Nanobody variants against a Fusarium chromo domain-containing protein

A loop tyrosine, preceded by a leucine and a glycine, was the most distinctive residue of the site on this target, a chromo domain-containing protein from Fusarium. The site also took in a strand with three consecutive tryptophans and a helix bearing a glutamate.

Target sequence: MPNDDIVSQTITQKARDVSPASKEGVEWKIIDHKTETRDNVEIITVEPTVQGPYVLLRVEFKKPDSRHTLVHWFTERDIHLKNEQKLLSYWEKQGGRQRAVELPSDVVHLLRITRERVVKRDLGYGTKQYLVQFVGSPASQSEWWWASTVKETYIELYEEWVARARASN

Starting nanobody: QVQLQESGGGLVQAGGSLRLSCAASGFTFSFIPAGWYRQAPGKEREFVATIGGSTSTNYADSVKGRFTISRDNAKNTVYLQMNSLKPEDTAVYYCARQKSFSPSAGLYWGQGTQVTVSS

Modelled complex:
């Protein structure tokens, strides 16, 4: 049986590298989903500061040198980072993510920060905003959030963005 | 349904103190930014103090050092401690909370509580 490290590495590498999946000869597809509490934390790769349930995706893998199939659960965030098109297509086939997923309305999961801007008035949150993309949603549904809000809810994403900005100076 | 109810306003002499409270029902204050705003007659509503999900606070320059915002998530309540009050602080004070984490969604507003500071 192939070990989980090989399959996990393949998924992680493919999410960040949008190149064709068949370089390693491993094909994969999303076959199921569920919501899960934080108590199943062994598969969570980014710790949000806001507690809430997570969407997990069941992924089926097929190696070219073997007839056997492996099945494993990953967070939606990890799958989104690995292959956005496959994730969004899966949700479309389910009739839309909002219908297929039961999350409380105040639970949000950030995928990434993509842009920043400075607004004219300080309405009590500073003047800097970040454009944030949500896990499970296309970039076209991104929203502007106060930078302070991102810092409080997803400190790791905030720190990554600030570090990137410093390096580009 | 979401409701915010302010209390603690009233008449006070200059130099005095008041503590405003904002209790929420129909949702929690946890993690979503909330704040206090005020409107004097004939003027635009202005921000006074805001608090983020945990510890981040911000204040208008006119109130820094005199006002303190805090929250008690167990009581679902946000407070504004107002010290060294001046006649210029006279206004209707409103509690507000963002409708979501995005400021573009707008704010839920309370009904307001009058604060009057006599000289």
């Amino acid at each position: 049986m192939p070990n989980d490290d090989i399959v996990s590495q393949t998924i992680t590498q493919k999410a960040r590298d949008v190149s064709p999946a068949s370089k390693e000869g491993v094909e994969w597809k999303i076959i199921d989903h569920k919501t899960e509490t934080r108590d199943n934390v062994e598969i969570i790769t980014v710790e949000p500061t806001v507690q809430g349930p997570y969407v997990l995706l069941r992924v089926e893998f097929k190696k070219p040198d073997s007839r056997h199939t492996l099945v494993h659960w990953f967070t939606e965030r990890d799958i989104h980072l690995k292959n956005e098109q496959k994730l969004l297509s899966y949700w479309e086939k389910q009739g839309g993510r909002q219908r297929a997923v039961e999350l409380p309305s105040d639970v949000v999961h950030l995928l990434r920060i993509t842009r920043e801007r400075v607004v004219k008035r300080d309405l009590g949150y500073g003047t800097k905003q970040y454009l944030v993309q949500f896990v499970g949603s296309p970039a076209s549904q991104s929203e502007w959030w106060w930078a302070s809000t991102v810092k409080e809810t997803y400190i790791e994403l905030y720190e990554e963005w600030v570090a990137r900005a410093r390096a580009s100076n | 349904q979401v409701q915010l109810q302010e209390s603690g306003g009233g008449l006070v002499q200059a130099g005095g103190s008041l503590r405003l409270s904002c209790a929420a029902s129909g949702f929690t204050f946890s993690f979503i930014p909330a704040g206090w705003y005020r409107q004097a007659p004939g003027k635009e509503r202005e921000f006074v103090a805001t608090i983020g999900g945990s510890t981040s606070t911000n204040y208008a320059d006119s109130v820094k050092g005199r006002f303190t915002i805090s929250r008690d998530n167990a009581k679902n309540t946000v407070y504004l401690q107002m010290n060294s009050l001046k006649p210029e602080d006279t206004a209707v004070y409103y509690c507000a909370r963002q409708k979501s984490f995005s400021p573009s969604a707008g704010l839920y507003w309370g009904q307001g509580t009058q604060v009057t500071v006599s000289s």

All structures and outcomes here were computed, and none was tested by experiment. Residues are numbered sequentially along each chain, not by an antibody scheme.

The starting nanobody, the first working design, met the target's Leu123–Tyr125 loop with Pro33, Tyr37, Phe47, Thr50 and Asn58. Its CDR2 backbone bonded to target Glu152, and CDR3 lay against the tryptophan strand.

Carrying tryptophan in place of Gln98 and valine in place of Phe101, the first trial's variant was predicted to bind more weakly. In CDR3, Gln98 had hydrogen-bonded to target Trp146, and Phe101 had rested on target Val108, Trp145, Thr149 and Thr153. The variant could not be placed reliably, perhaps through crowding at one position or lost packing at the other.

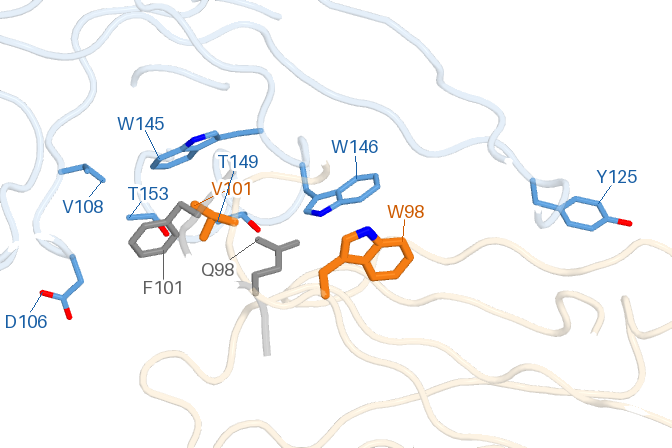
Tryptophan in place of Gln98 and valine in place of Phe101 near target Trp145 and Trp146, with old side chains gray, new ones orange and target residues blue. These views use one predicted model apiece and draw its polar contacts as dashes; the text counts only contacts that most of the models share.

In the second trial, phenylalanine in place of Ala34 (CDR1) and isoleucine in place of Thr50 (CDR2) lowered predicted affinity. Ala34 had grazed target Tyr125, while Thr50 had packed against the loop and bonded to the backbone of target Gly124. No dependable binding mode emerged. Isoleucine lacks the hydroxyl for that bond, though phenylalanine's bulk may also have mattered.

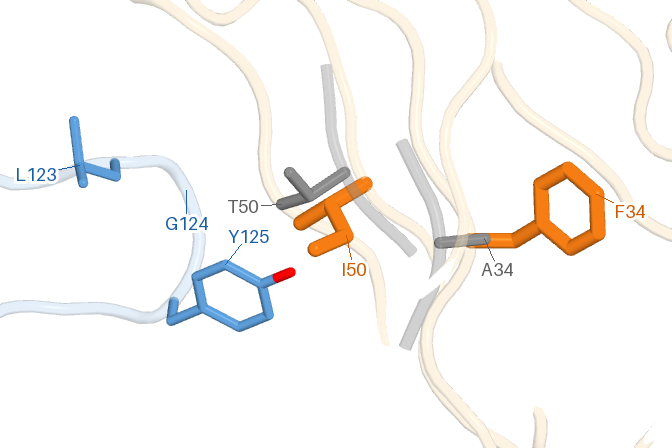
Phenylalanine in place of Ala34 and isoleucine in place of Thr50, beside target Leu123, Gly124 and Tyr125.

The third trial, tryptophan in place of Thr50 and proline in place of Gly53, brought a decline in computed affinity. The binder's position became uncertain. Both swaps removed a hydrogen-bonding group: the hydroxyl facing target Gly124, and the backbone NH facing target Glu152. Their effects could not be separated here.

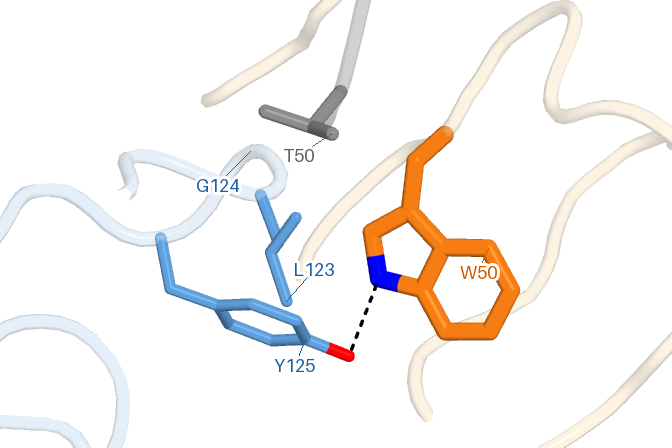
Tryptophan in place of Thr50, beside target Leu123, Gly124 and Tyr125.

With alanine in place of Pro103, the fourth trial's variant was predicted to bind far more strongly and became the working design. The CDR3 proline had simply leaned on target Trp146. Alanine packed against target Trp145 and Trp146 and made a backbone-to-backbone hydrogen bond with Trp144, plausibly because it has the NH that proline lacks. Binder Ser102 gave up its own bond to Trp144, while Ser104 gained one to target Arg117 and Ser54 one to target Glu152.

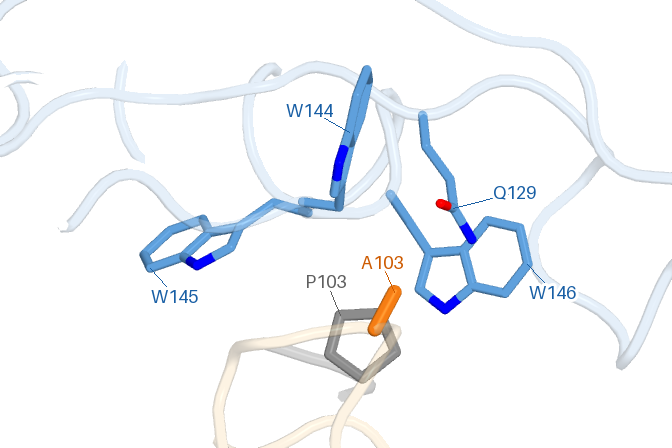
Alanine in place of Pro103, with target Gln129, Trp144, Trp145 and Trp146.

In the fifth trial, proline in place of Ile51 and aspartate in place of Ser56 reduced modelled affinity. Both CDR2 residues had made only slight contact. Asp56 formed a salt bridge with target Lys151, but binder Ser54 lost its bonds to target Glu152, and Pro33 left target Tyr125. The proline may have distorted CDR2, or the new acid may have repelled Glu152.

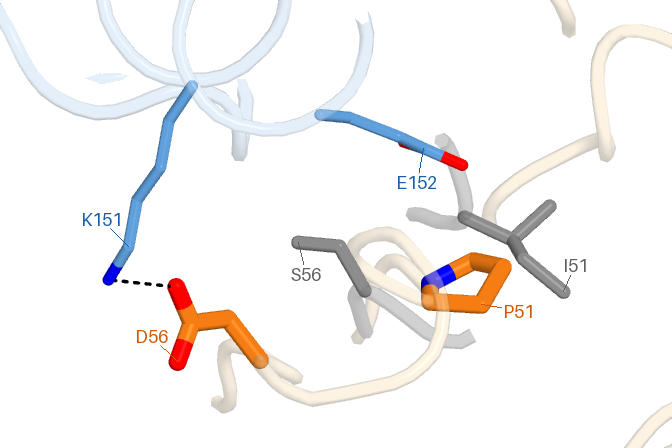
Proline in place of Ile51 and aspartate in place of Ser56, with target Lys151 and Glu152.

The sixth trial, asparagine in place of both Ser54 and Ser56, showed no real departure in predicted affinity. Asn54 kept the backbone bond to target Glu152 but lost serine's side-chain bond, while Asn56 pressed closer to that glutamate. The changes may have cancelled.

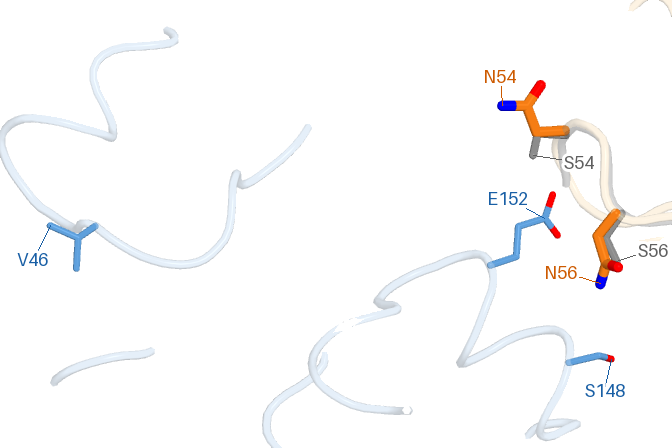
Asparagine in place of Ser54 and Ser56, near target Ser148 and Glu152.

Carrying asparagine in place of Ser56 and glycine in place of Ser104, the seventh trial's variant was expected to be a weaker binder. Asn56 again packed against target Glu152, but Gly104 in CDR3 lost the hydrogen bond to target Arg117. Since Asn56 had just been tolerated, glycine was the likelier cause.

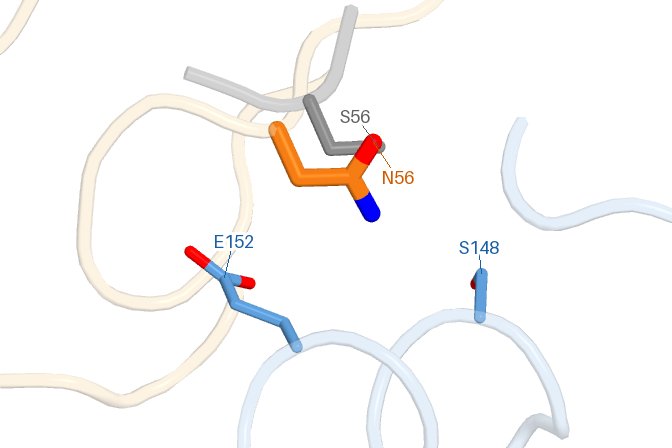
Asparagine in place of Ser56, near target Ser148 and Glu152.

In the eighth trial, tyrosine in place of Phe29 and aspartate in place of Ala34 left predicted affinity about the same. Either ring at CDR1 position 29 lay against target Asp106. Asp34 lost alanine's backbone bond to target Tyr125, possibly offset by gains such as a salt bridge from binder Glu44 to target Arg121.

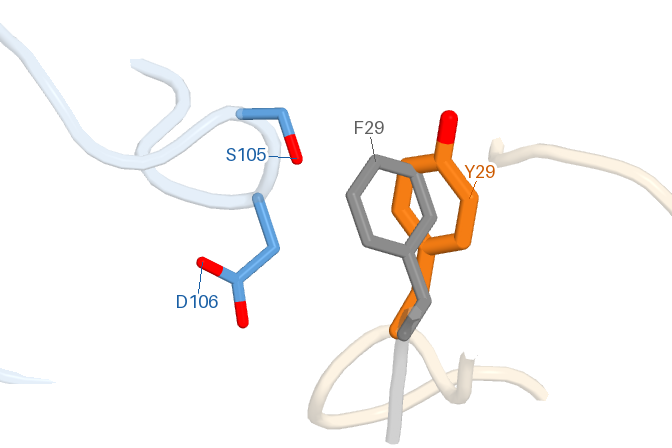
Tyrosine in place of Phe29, near target Ser105 and Asp106.

The ninth trial, glutamine in place of Gly35 and lysine in place of Gly53, gave a steep decline in computed affinity. Lys53 retained the backbone bond to target Glu152. Gln35 in CDR1 made new bonds to target Leu123 and Tyr125, but binder Tyr37 and Thr50 lost theirs to that loop's backbone. Glutamine may have intruded on space the loop needed.

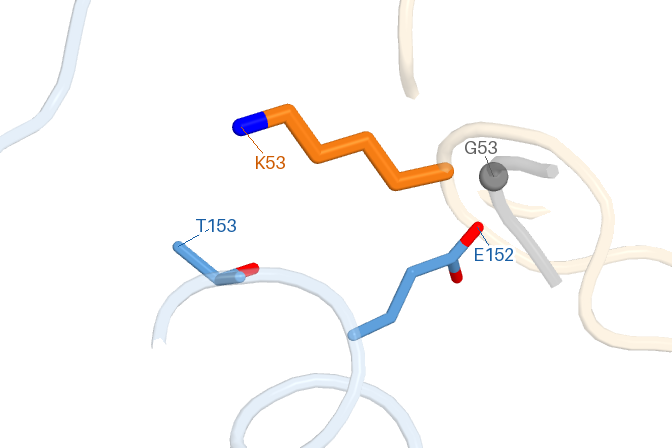
Lysine in place of Gly53, beside target Glu152 and Thr153.

With tryptophan in place of Phe31, the tenth trial's variant was predicted to bind much like the working design. There Phe31 in CDR1 had no consistent partner. The larger ring reached target Gln51, apparently too peripheral a contact to matter.

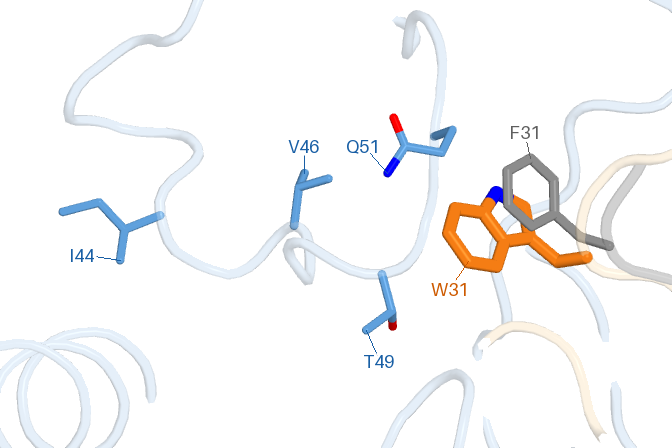
Tryptophan in place of Phe31, near target Thr49 and Gln51.

In the eleventh trial, isoleucine in place of Asn58 and valine in place of Ser102 sharply lowered modelled affinity. Asn58 had bonded to the backbone of target Gly124, and Ser102 had sat against target Glu143. No reliable complex was obtained. Branched, nonpolar side chains may have suited either polar spot poorly.

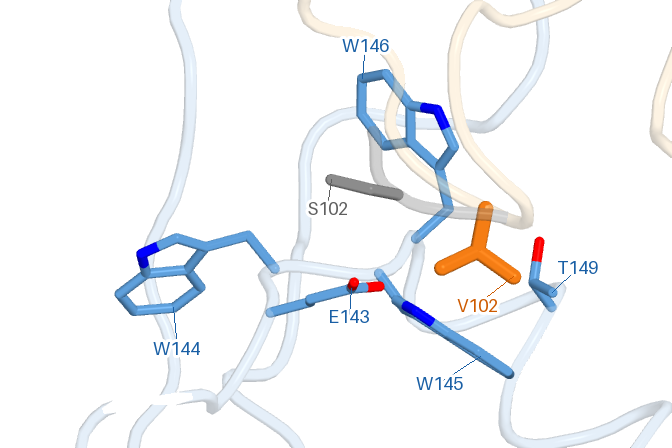
Valine in place of Ser102, overlaid on the working design's pose, near target Glu143, Trp144 and Trp145.

The twelfth trial, proline in place of Gly53 and leucine in place of Ser54, brought an improvement in predicted affinity, and both swaps joined the working design. Pro53 traded glycine's bond to target Glu152 for packing against target Thr149 and Thr153. Leu54 kept its backbone bond to Glu152 and laid its side chain against it. Nonpolar contact with the helix seemingly outweighed the lost hydrogen bonds, which also cast suspicion on Trp50 in the third trial.

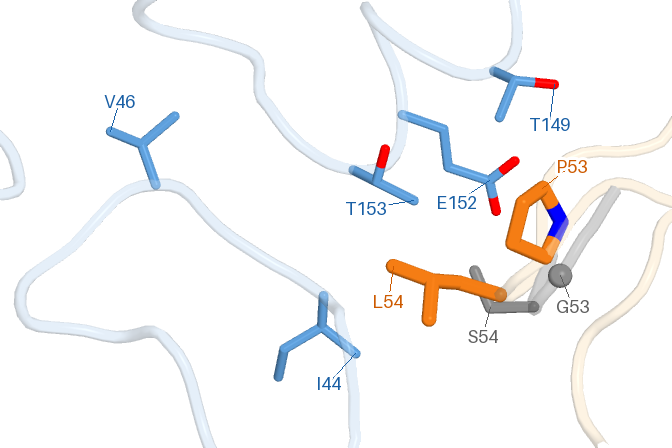
Proline in place of Gly53 and leucine in place of Ser54, with target Thr149, Glu152 and Thr153.

Carrying asparagine in place of Phe29, the thirteenth trial's variant was expected to bind about equally well. Contact with target Asp106 nearly vanished, suggesting that the ring had contributed little.

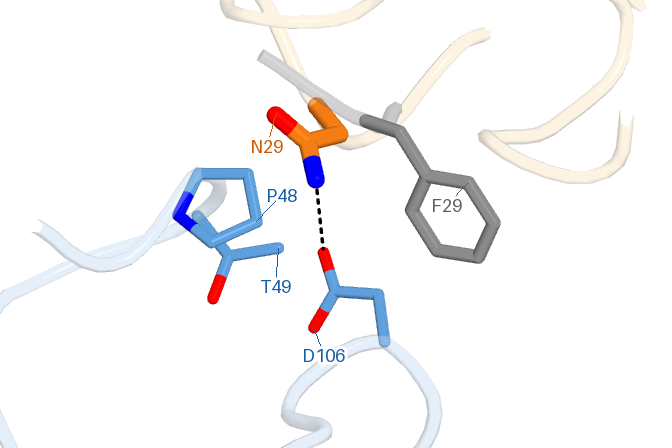
Asparagine in place of Phe29, near target Pro48, Thr49 and Asp106.

In the fourteenth trial, asparagine in place of Phe31 and aspartate in place of Ser104 raised predicted affinity, and both were carried forward. Neither residue at position 31 touched the target consistently, whereas Asp104 turned the hydrogen bond with target Arg117 into a salt bridge. That charge pairing was a plausible explanation, though it was never tested alone. Binder Gln98 meanwhile exchanged its bond to target Trp146 for packing against Tyr125.

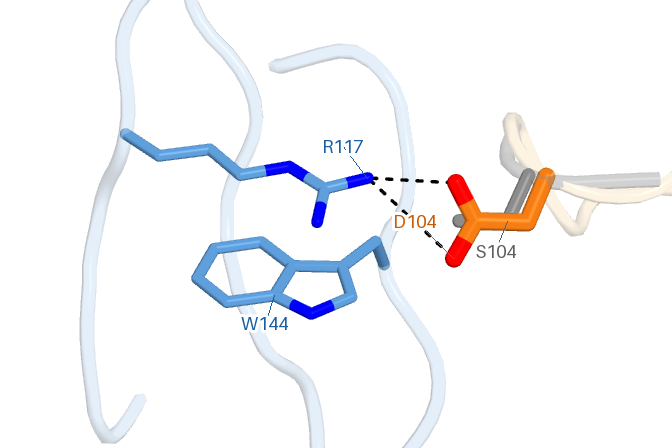
Aspartate in place of Ser104, with target Arg117 and Trp144.

The fifteenth trial, leucine in place of Phe101, showed little change in computed affinity. Leucine still covered target Trp145 but missed Thr149, so a somewhat smaller hydrophobic side chain appeared sufficient.

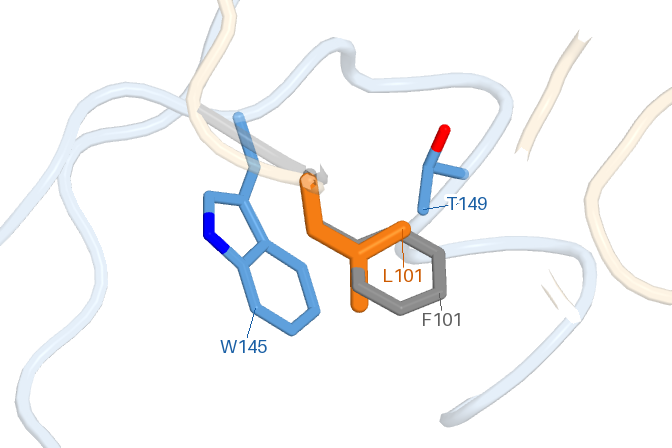
Leucine in place of Phe101, with target Trp145 and Thr149.

With histidine in place of Asn58, the sixteenth trial's variant was predicted to bind about as well as the working design. Histidine packed against target Gly124 instead of bonding to it, and binder Ser56 gained a bond to target Glu152, perhaps compensating.

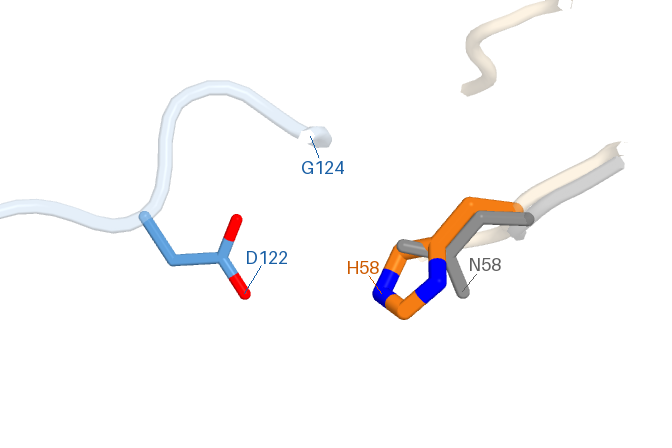
Histidine in place of Asn58, near target Asp122 and Gly124.

The best design overall came from the fourteenth trial. With Asn31, Pro53, Leu54, Ala103 and Asp104, it had a confidently modelled interface and was predicted to bind far better than the start.

Final sequence: QVQLQESGGGLVQAGGSLRLSCAASGFTFSNIPAGWYRQAPGKEREFVATIGPLTSTNYADSVKGRFTISRDNAKNTVYLQMNSLKPEDTAVYYCARQKSFSADAGLYWGQGTQVTVSS

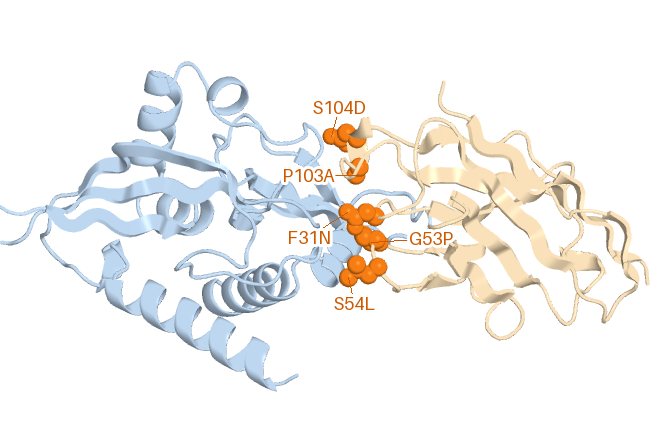
The final complex, with the target pale blue, the binder pale orange and side chains that differ from the start as orange spheres.

The predictions favored a binder that held three parts of this target. Along the strands, they preferred alanine to proline at binder position 103, pairing its backbone with target Trp144. Beside it they favored phenylalanine or leucine at 101 over target Trp145, and a partner for target Arg117 at 104, apparently best an aspartate. At the helix, they favored proline and leucine together at 53 and 54, with the CDR2 backbone still bonded to target Glu152. At the Leu123–Tyr125 loop, the best design kept packing from binder Pro33 and Phe47 and the hydroxyls of Tyr37 and Thr50, while asparagine or histidine served at 58. The choices to avoid, each seen only in paired swaps, were larger residues at 35 and 50, phenylalanine at 34, proline at 51, aspartate at 56, isoleucine at 58, tryptophan at 98, valine at 101 or 102, and glycine at 104.